The target is a putative polyhydroxyalkanoic acid system protein from Hydrocarboniphaga.

Target sequence: MADIEVVRAHGRSVAEARQIVDGLIGKLAKEFDLKHAWDGDTLKFERSGLSGQMAITAQDVKISAKLGMLLKPMKGRIEKEILGMLDRKLA

Starting nanobody, numbered sequentially along the chain: QVQLVESGGGSVQAGGSLRLSCAASGSLGDYDTVGWFRQAPGKEREGVAALFTGDGSTYYANSVKGRFTVSLDNAKNTVYLQMNSLKPEDTALYYCAALRLLRGSLGLSPPAYYWGQGTQVTVSA

Predicted structure:
């Protein structure tokens, strides 16, 4: 039951996509105090009020996130920002 | 430092109504989201309702949809929870809460959760 689910195709290898996602989460984790860890080709992240994952396949990156009550009203804005970042980094 | 103060709790019979208030010491414009949580004895605290201060968008827990309404009065710097058709299972300590979002490369505010001390709501069968 994720509040946010987005999928974006990539034209890269899994290794390249993984490096891009790792760089992105590193910046986000520093600025937003997120804990994160890889489980295979899936990056898991969390903080109070936000948790989720970025799963990498040969074809796409799938992002799912659960939002705490105080973030639920902003679901659409958060989703738009995530898509913008992915489009800039994976294009 | 912001302070949130709840009021309006009390005892009511099932089917009744109560309106909770949450007054903020600072401008509500300094928060991205305000809302209400509750905790019944022996249970974990749960989210009840939330309101985005920018455009008034709201979200409710399924257990309270159609019965509870969260609202904001900017002139009074106060957020409300109107609780109608109250049930015994709504008995809990109700907390007002506020959040500022992190905006690192997208903004500069650190995450901050602010909580009131709570106001008791007791609903008799």
């Amino acid at each position: 039951m994720a509040d946010i689910e987005v999928v974006r195709a990539h034209g890269r290898s899994v290794a390249e996509a993984r490096q891009i996602v790792d760089g992105l989460i590193g910046k986000l984790a520093k600025e937003f105090d997120l804990k994160h860890a890889w489980d295979g080709d899936t990056l898991k992240f969390e903080r109070s009020g936000l948790s989720g994952q970025m799963a990498i396949t040969a074809q796409d990156v799938k992002i799912s996130a659960k939002l705490g009550m105080l973030l639920k009203p902003m679901k659409g804005r958060i989703e738009k920002e995530i898509l913008g970042m992915l489009d800039r980094k994976l294009a | 430092q912001v302070q949130l103060v709840e009021s309006g709790g009390g005892s009511v019979q099932a089917g009744g109504s109560l309106r909770l208030s949450c007054a903020a010491s600072g401008s509500l414009g300094d928060y991205d989201t305000v809302g209400w949580f509750r905790q019944a004895p022996g249970k974990e605290r749960e989210g009840v309702a939330a309101l985005f201060t920018g455009d008034g968008s709201t979200y409710y827990a399924n257990s309270v949809k159609g019965r509870f309404t969260v609202s904001l009065d900017n002139a009074k710097n106060t957020v409300y929870l109107q609780m109608n058709s109250l049930k015994p299972e709504d008995t809990a300590l109700y907390y007002c809460a506020a959040l500022r979002l992190l905006r690192g490369s997208l903004g500069l505010s650190p995450p901050a959760y602010y909580w009131g001390q709570g106001t008791q709501v007791t609903v008799s069968a």

Every structure and binding outcome here comes from prediction, and none has been measured.

What happens when the binder's threonine 33, in CDR1, changes to isoleucine?

Prediction: The mutation is expected to reduce affinity. Thr33 rests against the target's Leu70 and hydrogen-bonds to its backbone, whereas the Ile33 variant cannot be placed reliably on the target. Isoleucine is larger and has no hydroxyl, so crowding or a lost bond may be responsible. The starting design remains the incumbent, the best so far and the base for the next round.

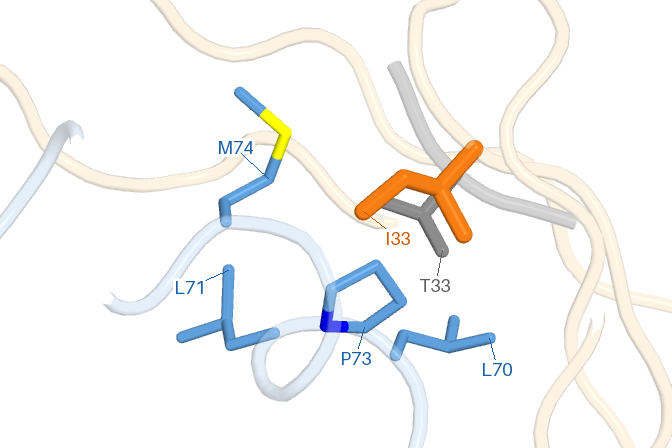
Threonine 33 to isoleucine, with the old side chain gray, the new one orange, and the target's Leu70, Leu71, Pro73 and Met74 blue. Dashes in these pictures mark polar contacts in a single prediction; the discussion ignores those that don't recur across predictions.

What about alanine 50 to proline in CDR2, with leucine 99 to valine and serine 105 to asparagine in CDR3?

Prediction: This variant is less likely to bind, by the model, and is dropped. Ala50 sits against the target's Met69, Leu70 and Pro73, Leu99 meets target Leu70 and Leu71, and Ser105 grazes target Glu31. No convincing pose emerges afterward. Disturbed packing around Leu70 is plausible, but no single mutation can be blamed.

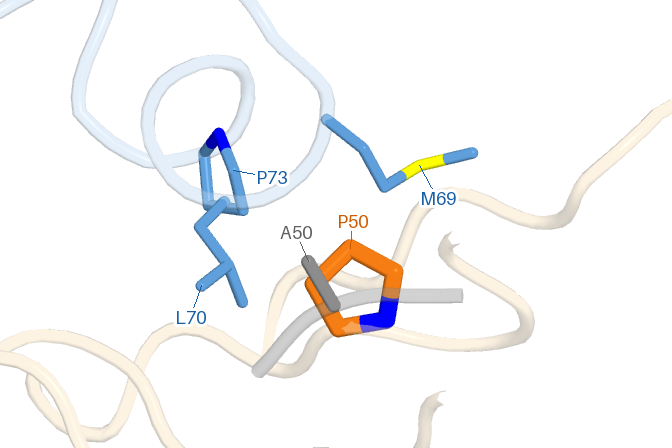
Alanine 50 to proline, beside the target's Met69, Leu70 and Pro73.

How does tyrosine 59 to glutamate, in CDR2, fare?

Prediction: It is predicted to be neutral, so the incumbent stays. Glu59 keeps the tyrosine's contacts with the target's Lys72 and Pro73 but loses Met69. Elsewhere, the binder's Asp32 gains a salt bridge to target Arg77, and the gain and loss may cancel.

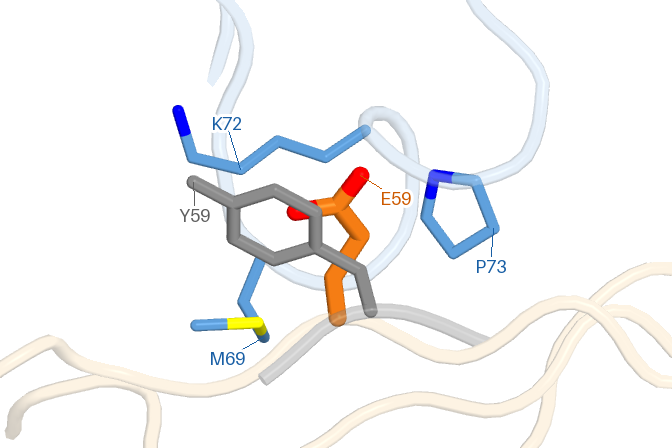
Tyrosine 59 to glutamate, near the target's Met69, Lys72 and Pro73.

What comes of changing leucine 106 to phenylalanine in CDR3?

Prediction: The mutation is expected to enhance affinity, and this variant becomes the incumbent. Neither side chain has a consistent contact with the target at this stage, so the contacts do not explain the gain.

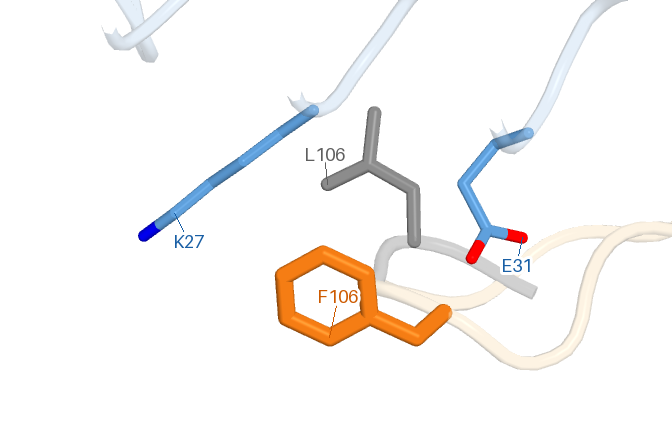
Leucine 106 to phenylalanine, with the old binder overlaid on the new pose and target Lys27 and Glu31 shown.

What if the same position goes from phenylalanine 106 to isoleucine?

Prediction: The result is inferior by the score, and Phe106 is kept. Ile106 lies against the target's helical residues Leu28 and Met85, where phenylalanine has no settled partner. Those contacts leave the loss unexplained, and show that added hydrophobic contact need not mean a better design.

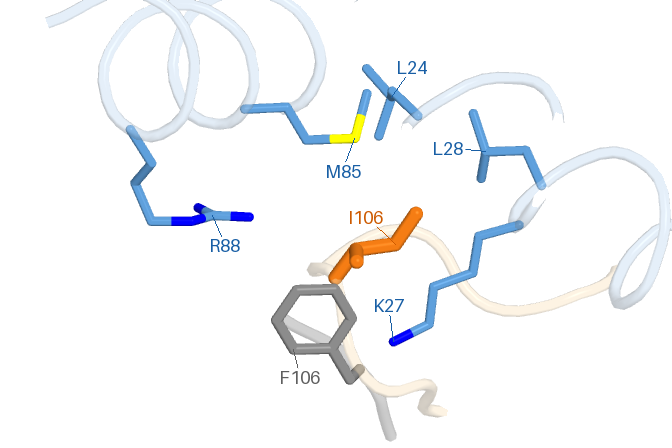
Phenylalanine 106 to isoleucine, with the old binder overlaid on the new pose near target Leu24, Leu28 and Met85.

What is the effect of phenylalanine 52 to arginine in CDR2?

Prediction: Expected affinity is about unchanged, and the mutation is not adopted. Phe52 contacts the target's Met74 and Arg77, while Arg52 leans on Pro73 instead. The binder's Asp32 gains a salt bridge to target Arg77 and its Thr33 reaches target Pro73 and Met74, but its Tyr59 leaves target Met69. In this background, the trade appears even.

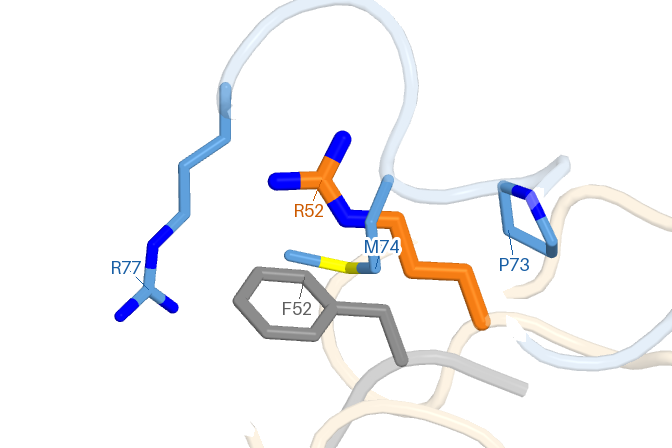
Phenylalanine 52 to arginine, beside the target's Pro73, Met74 and Arg77.

How does the binder respond to threonine 33 to asparagine, alanine 50 to tyrosine and leucine 99 to histidine, one in each CDR?

Prediction: The set is predicted to be strongly deleterious and is discarded. All three original residues touch the target's Leu70, and their replacement leaves no dependable pose. Larger or more polar groups probably suit this close hydrophobic fit poorly, though their separate effects are unknown.

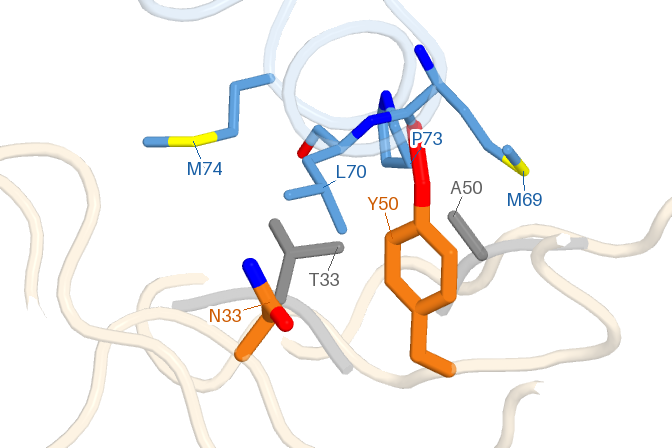
Alanine 50 to tyrosine and threonine 33 to asparagine, with target Met69, Leu70, Pro73 and Met74.

What does threonine 33 to tyrosine do alone?

Prediction: It is predicted to impair binding severely, so Thr33 stays. Threonine's packing and backbone hydrogen bond at target Leu70 give way to an uncertain placement of the whole binder. Tyrosine also has a hydroxyl, but carries it beyond a ring that is probably too large to fit here.

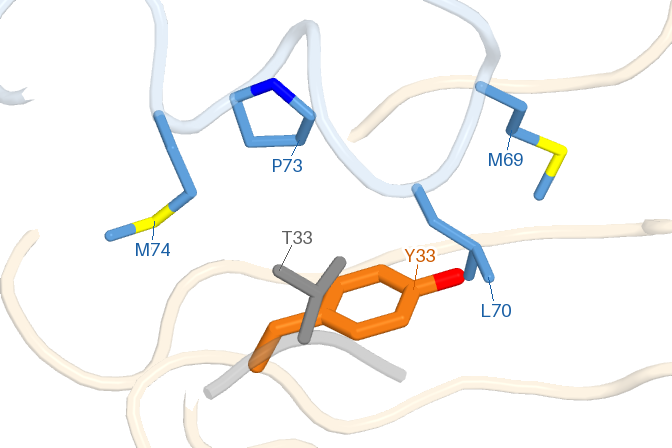
Threonine 33 to tyrosine, near the target's Met69, Leu70, Pro73 and Met74.

What follows from tyrosine 31 to leucine and threonine 33 to serine in CDR1, plus proline 110 to lysine in CDR3?

Prediction: The combination is predicted to be beneficial, and all three mutations enter the incumbent. Ser33 preserves threonine's packing and backbone hydrogen bond at target Leu70, as suits another small hydroxyl side chain. Binder position 31 has no lasting contact before or after, and Lys110 has none where Pro110 brushes target Glu31. The contacts do not reveal which mutation helps or why.

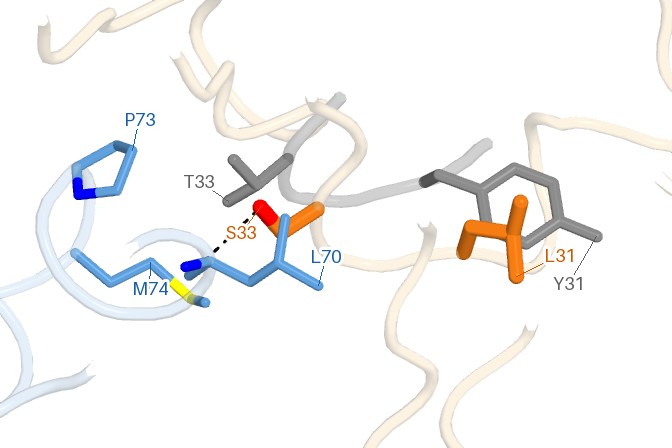
Threonine 33 to serine and tyrosine 31 to leucine, with target Leu70, Pro73 and Met74.

What about glycine 35 to lysine in CDR1, serine 57 to glycine in CDR2 and tyrosine 113 to glycine in CDR3?

Prediction: This variant is far less likely to bind, by the model, and is set aside. Gly35 and Ser57 only skim the target's Leu70 and Pro73, respectively, while Tyr113 presses on target Leu70 and hydrogen-bonds to the backbone of target Ser48. The variant has no reliable pose. Adding a charge beside Leu70 or removing the aromatic ring could each be costly, but this round cannot separate them.

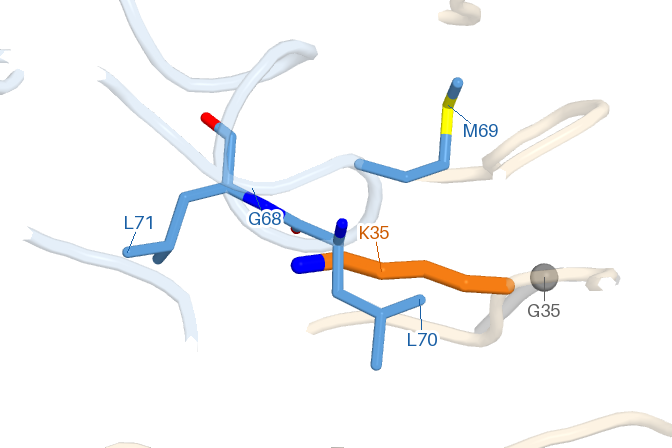
Glycine 35 to lysine, with the variant overlaid on the earlier pose near target Gly68, Met69, Leu70 and Leu71.

How do serine 57 to glutamine, leucine 99 to arginine and tyrosine 113 to phenylalanine fare together?

Prediction: They are expected to reduce affinity sharply, and none is kept. The model cannot settle on a complex. Arg99 puts a charge where leucine meets the target's Leu70 and Leu71, Phe113 lacks the hydroxyl that probably bonds to target Ser48, and Gln57 adds length near target Pro73. Any of these may contribute.

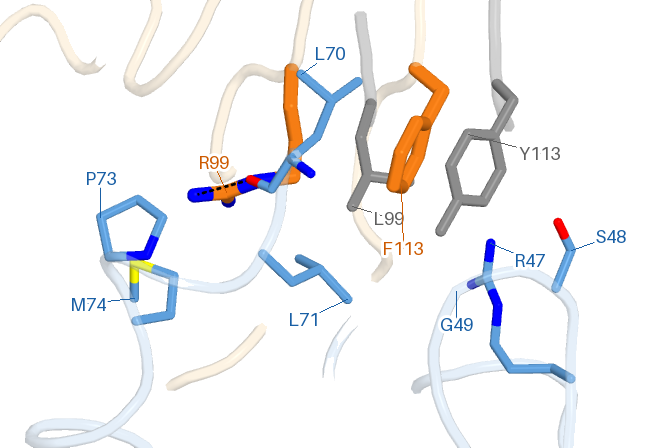
Leucine 99 to arginine and tyrosine 113 to phenylalanine, with target Arg47, Ser48, Leu70 and Leu71.

What does alanine 50 to proline do by itself?

Prediction: It is far inferior by the score, and Ala50 remains. Alanine's methyl group nestles among the target's Met69, Leu70 and Pro73, but proline yields no trustworthy pose. Its ring adds bulk, restricts the backbone and removes an amide hydrogen, which may distort this part of the binder.

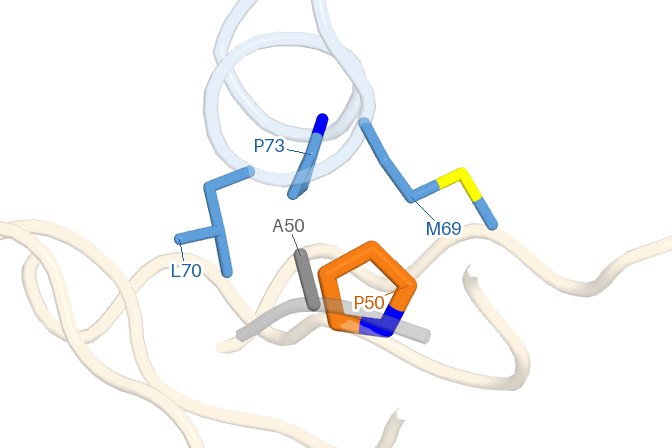
Alanine 50 to proline, shown with the target's Met69, Leu70 and Pro73.

And serine 33 to tryptophan?

Prediction: The mutation is predicted to be highly deleterious, so Ser33 is retained. Serine fits against target Leu70 and bonds to its backbone, while the tryptophan variant finds no clear placement. Together with the isoleucine and tyrosine results, this suggests that the position has room only for a small side chain.

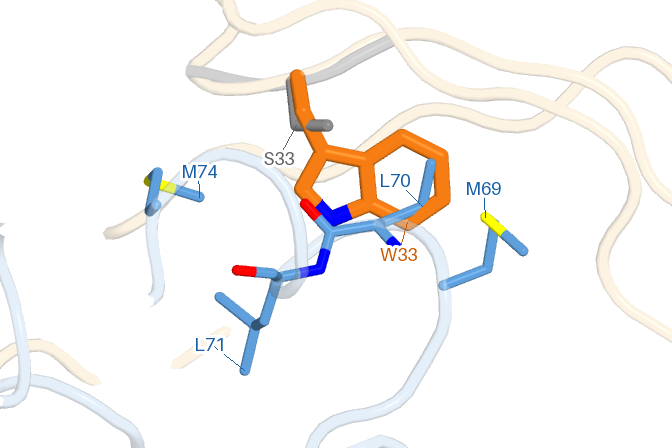
Serine 33 to tryptophan, with the variant overlaid on the earlier pose near target Met69, Leu70, Leu71 and Met74.

What does phenylalanine 52 to arginine do in the present incumbent?

Prediction: It is predicted to improve binding greatly and is carried forward. Phe52 contacts the target's Pro73, Met74 and Arg77, whereas Arg52 keeps only Pro73, and the binder repositions. Its Asp32 now meets target Met74 and forms a salt bridge with Arg77, and its Ser33 moves its packing from target Leu70 to Pro73. The binder's Tyr59 loses target Met69, and its Tyr113 loses the bond to target Ser48.

Arginine may favor an arrangement in which Asp32 takes over part of the surface vacated by the ring. The same mutation is neutral before the changes at binder positions 31, 33 and 110, even with that salt bridge, so the benefit appears to depend on the background.

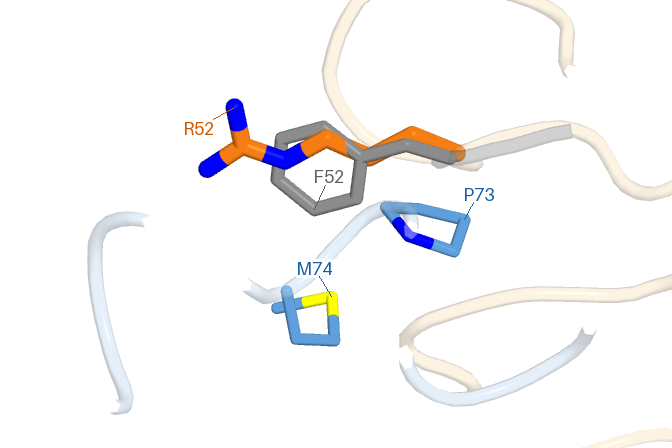
Phenylalanine 52 to arginine, with the old binder overlaid on the new pose beside target Pro73 and Met74.

What happens on changing arginine 52 to leucine?

Prediction: This is expected to reduce affinity greatly, and Arg52 stays. Leu52 touches target Met74 as well as Pro73, and the pose moves. The binder's Ser33 returns from target Pro73 to Leu70 and its Tyr59 regains target Met69, but its Asp32 loses both target Met74 and the Arg77 salt bridge. A hydrophobic side chain here may compete with Asp32 for Met74.

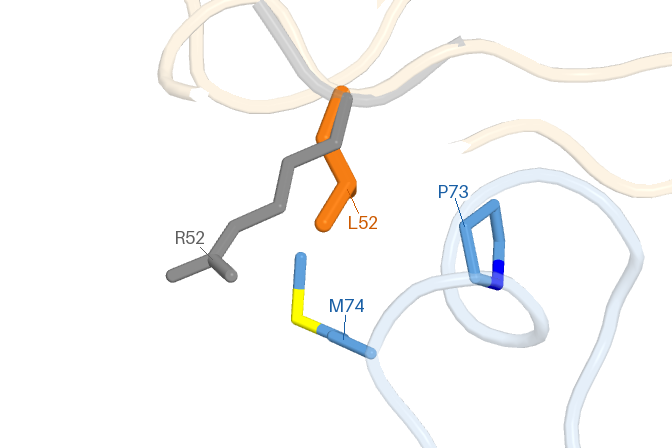
Arginine 52 to leucine, with the old binder overlaid on the new pose beside target Pro73 and Met74.

How does lysine 110 to arginine, in CDR3, compare?

Prediction: It is predicted to be neutral, and the incumbent keeps Lys110. By now the lysine lies against the target's Glu31 and Phe32, and arginine does the same. Either long, positively charged side chain seems to suit this spot.

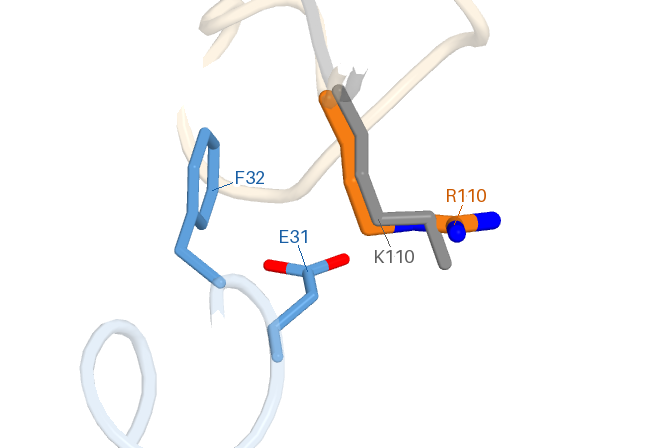
Lysine 110 to arginine, next to the target's Glu31 and Phe32.

What is the effect of glycine 35 to leucine in CDR1?

Prediction: The variant is less likely to bind, by the model, so Gly35 remains. Glycine hardly reaches target Leu70, while leucine contacts both it and Met69. The binder's Leu99 and Pro111 gain target Met74 and Leu71, respectively, and its Tyr113 bonds to the target's Leu70 backbone. However, the binder loses the Asp32 salt bridge, the Ser33 hydrogen bond and Ala50's contact with Leu70. Filling this space seems to displace more useful interactions.

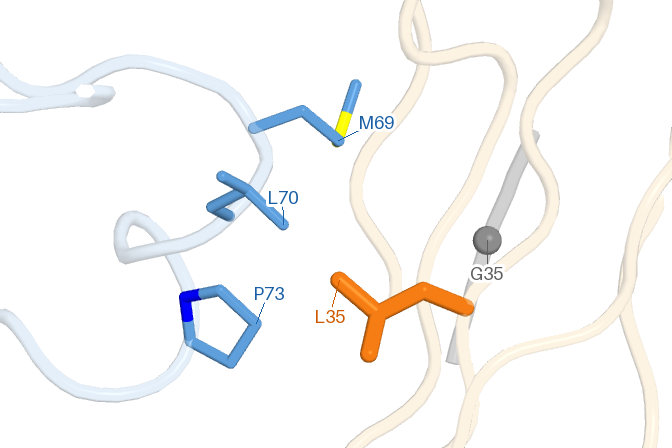
Glycine 35 to leucine, near the target's Met69, Leu70 and Pro73.

What results from combining serine 33 to threonine, arginine 52 to leucine and serine 105 to asparagine?

Prediction: The combination is far inferior by the score and is dropped. Thr33 keeps serine's contacts and adds packing against target Leu70, Leu52 trades target Pro73 for Met74, and Asn105 loses serine's hydrogen bonds to target Glu31. The binder's Tyr59 regains target Met69, but its Asp32 parts from target Met74 and Arg77, and its Leu101 also leaves Arg77. Leu52 causes a large predicted loss alone, so it may suffice here, and the roles of the other mutations remain uncertain.

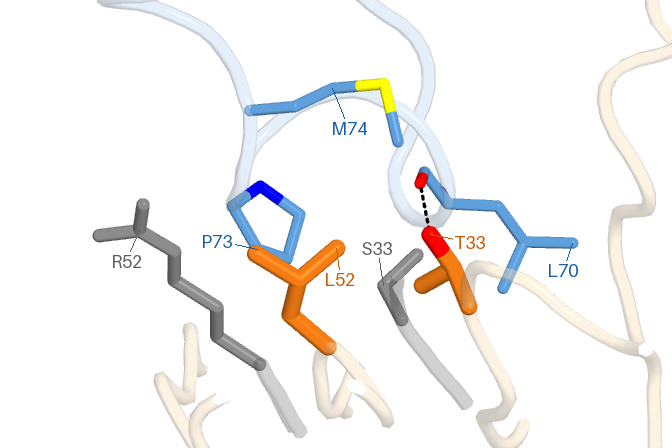
Serine 33 to threonine and arginine 52 to leucine, with target Leu70, Pro73 and Met74.

What about arginine 52 to methionine?

Prediction: It is predicted to impair binding severely, and the incumbent stands. Met52 spreads from target Pro73 onto Met74 and Arg77, much as phenylalanine does, and the binder shifts. Its Ser33 swaps target Pro73 for Leu70, while its Tyr59 and Leu101 gain target Met69 and Phe32, respectively. Its Asp32 again loses Met74 and the salt bridge. Length and flexibility apparently cannot substitute for arginine's charged tip.

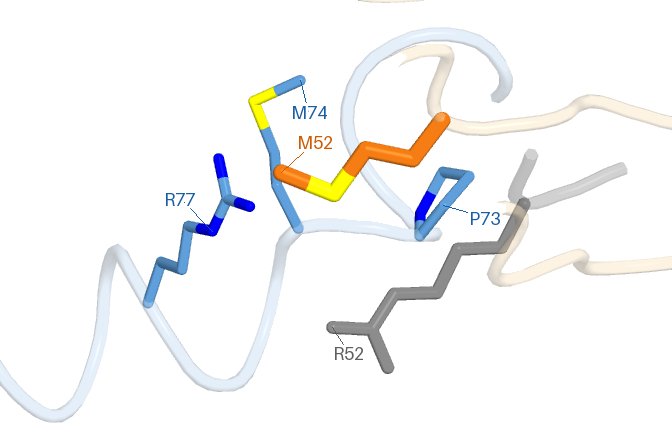
Arginine 52 to methionine, beside the target's Pro73, Met74 and Arg77.

Which design comes out best overall?

Prediction: The design carrying tyrosine 31 to leucine, threonine 33 to serine, phenylalanine 52 to arginine, leucine 106 to phenylalanine and proline 110 to lysine leads. It is far more likely to bind than the starting nanobody, by the model, and its interface is predicted with confidence.

Final sequence: QVQLVESGGGSVQAGGSLRLSCAASGSLGDLDSVGWFRQAPGKEREGVAALRTGDGSTYYANSVKGRFTVSLDNAKNTVYLQMNSLKPEDTALYYCAALRLLRGSFGLSKPAYYWGQGTQVTVSA

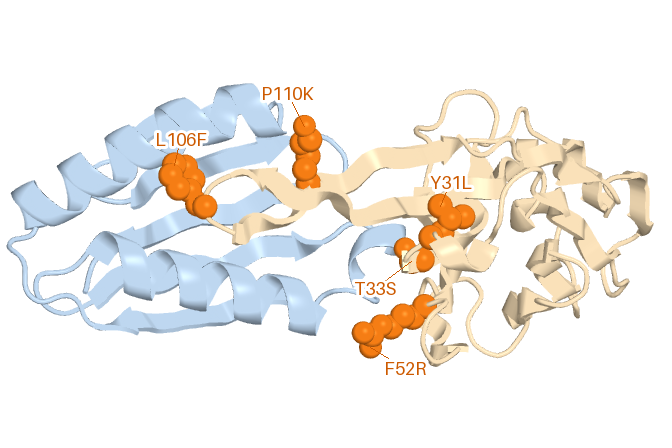
The whole final complex, with the target pale blue, the binder pale orange and side chains that differ from the start as orange spheres.

What does this target want from a binder?

The predictions favor a close, mostly hydrophobic fit around the target's Met69, Leu70 and Leu71, supplied by the binder's framework Phe37 together with Ala50, Leu99 and Tyr113. They favor glycine at binder position 35 and a small hydroxyl side chain at 33 that can bond to the target's Leu70 backbone. In the final background, arginine is preferred at 52, resting with Tyr59 against target Pro73. The binder's acidic Asp32 pairs with target Arg77, and its Leu101 covers target Met74 and Arg77.

In the final model, CDR3 also lies along the target's helices. Aromatic Phe106 now contacts target Leu24, Lys27, Leu28, Met85 and Lys89, and Leu108 meets target Leu28, Glu81, Ile82 and Met85. Ser105 hydrogen-bonds to target Glu31, and Ser109 to target Arg77 and Glu81. Lysine or arginine at 110 joins Pro111 against target Phe32. Of these binder positions, only 106 and 110 are tested individually.

The predictions disfavor bulk at binder positions 33 and 35, proline at 50, leucine or methionine at 52, and isoleucine at 106. Less certainly, since the evidence comes from combined mutations, they also argue against placing charged side chains around the target's Leu70.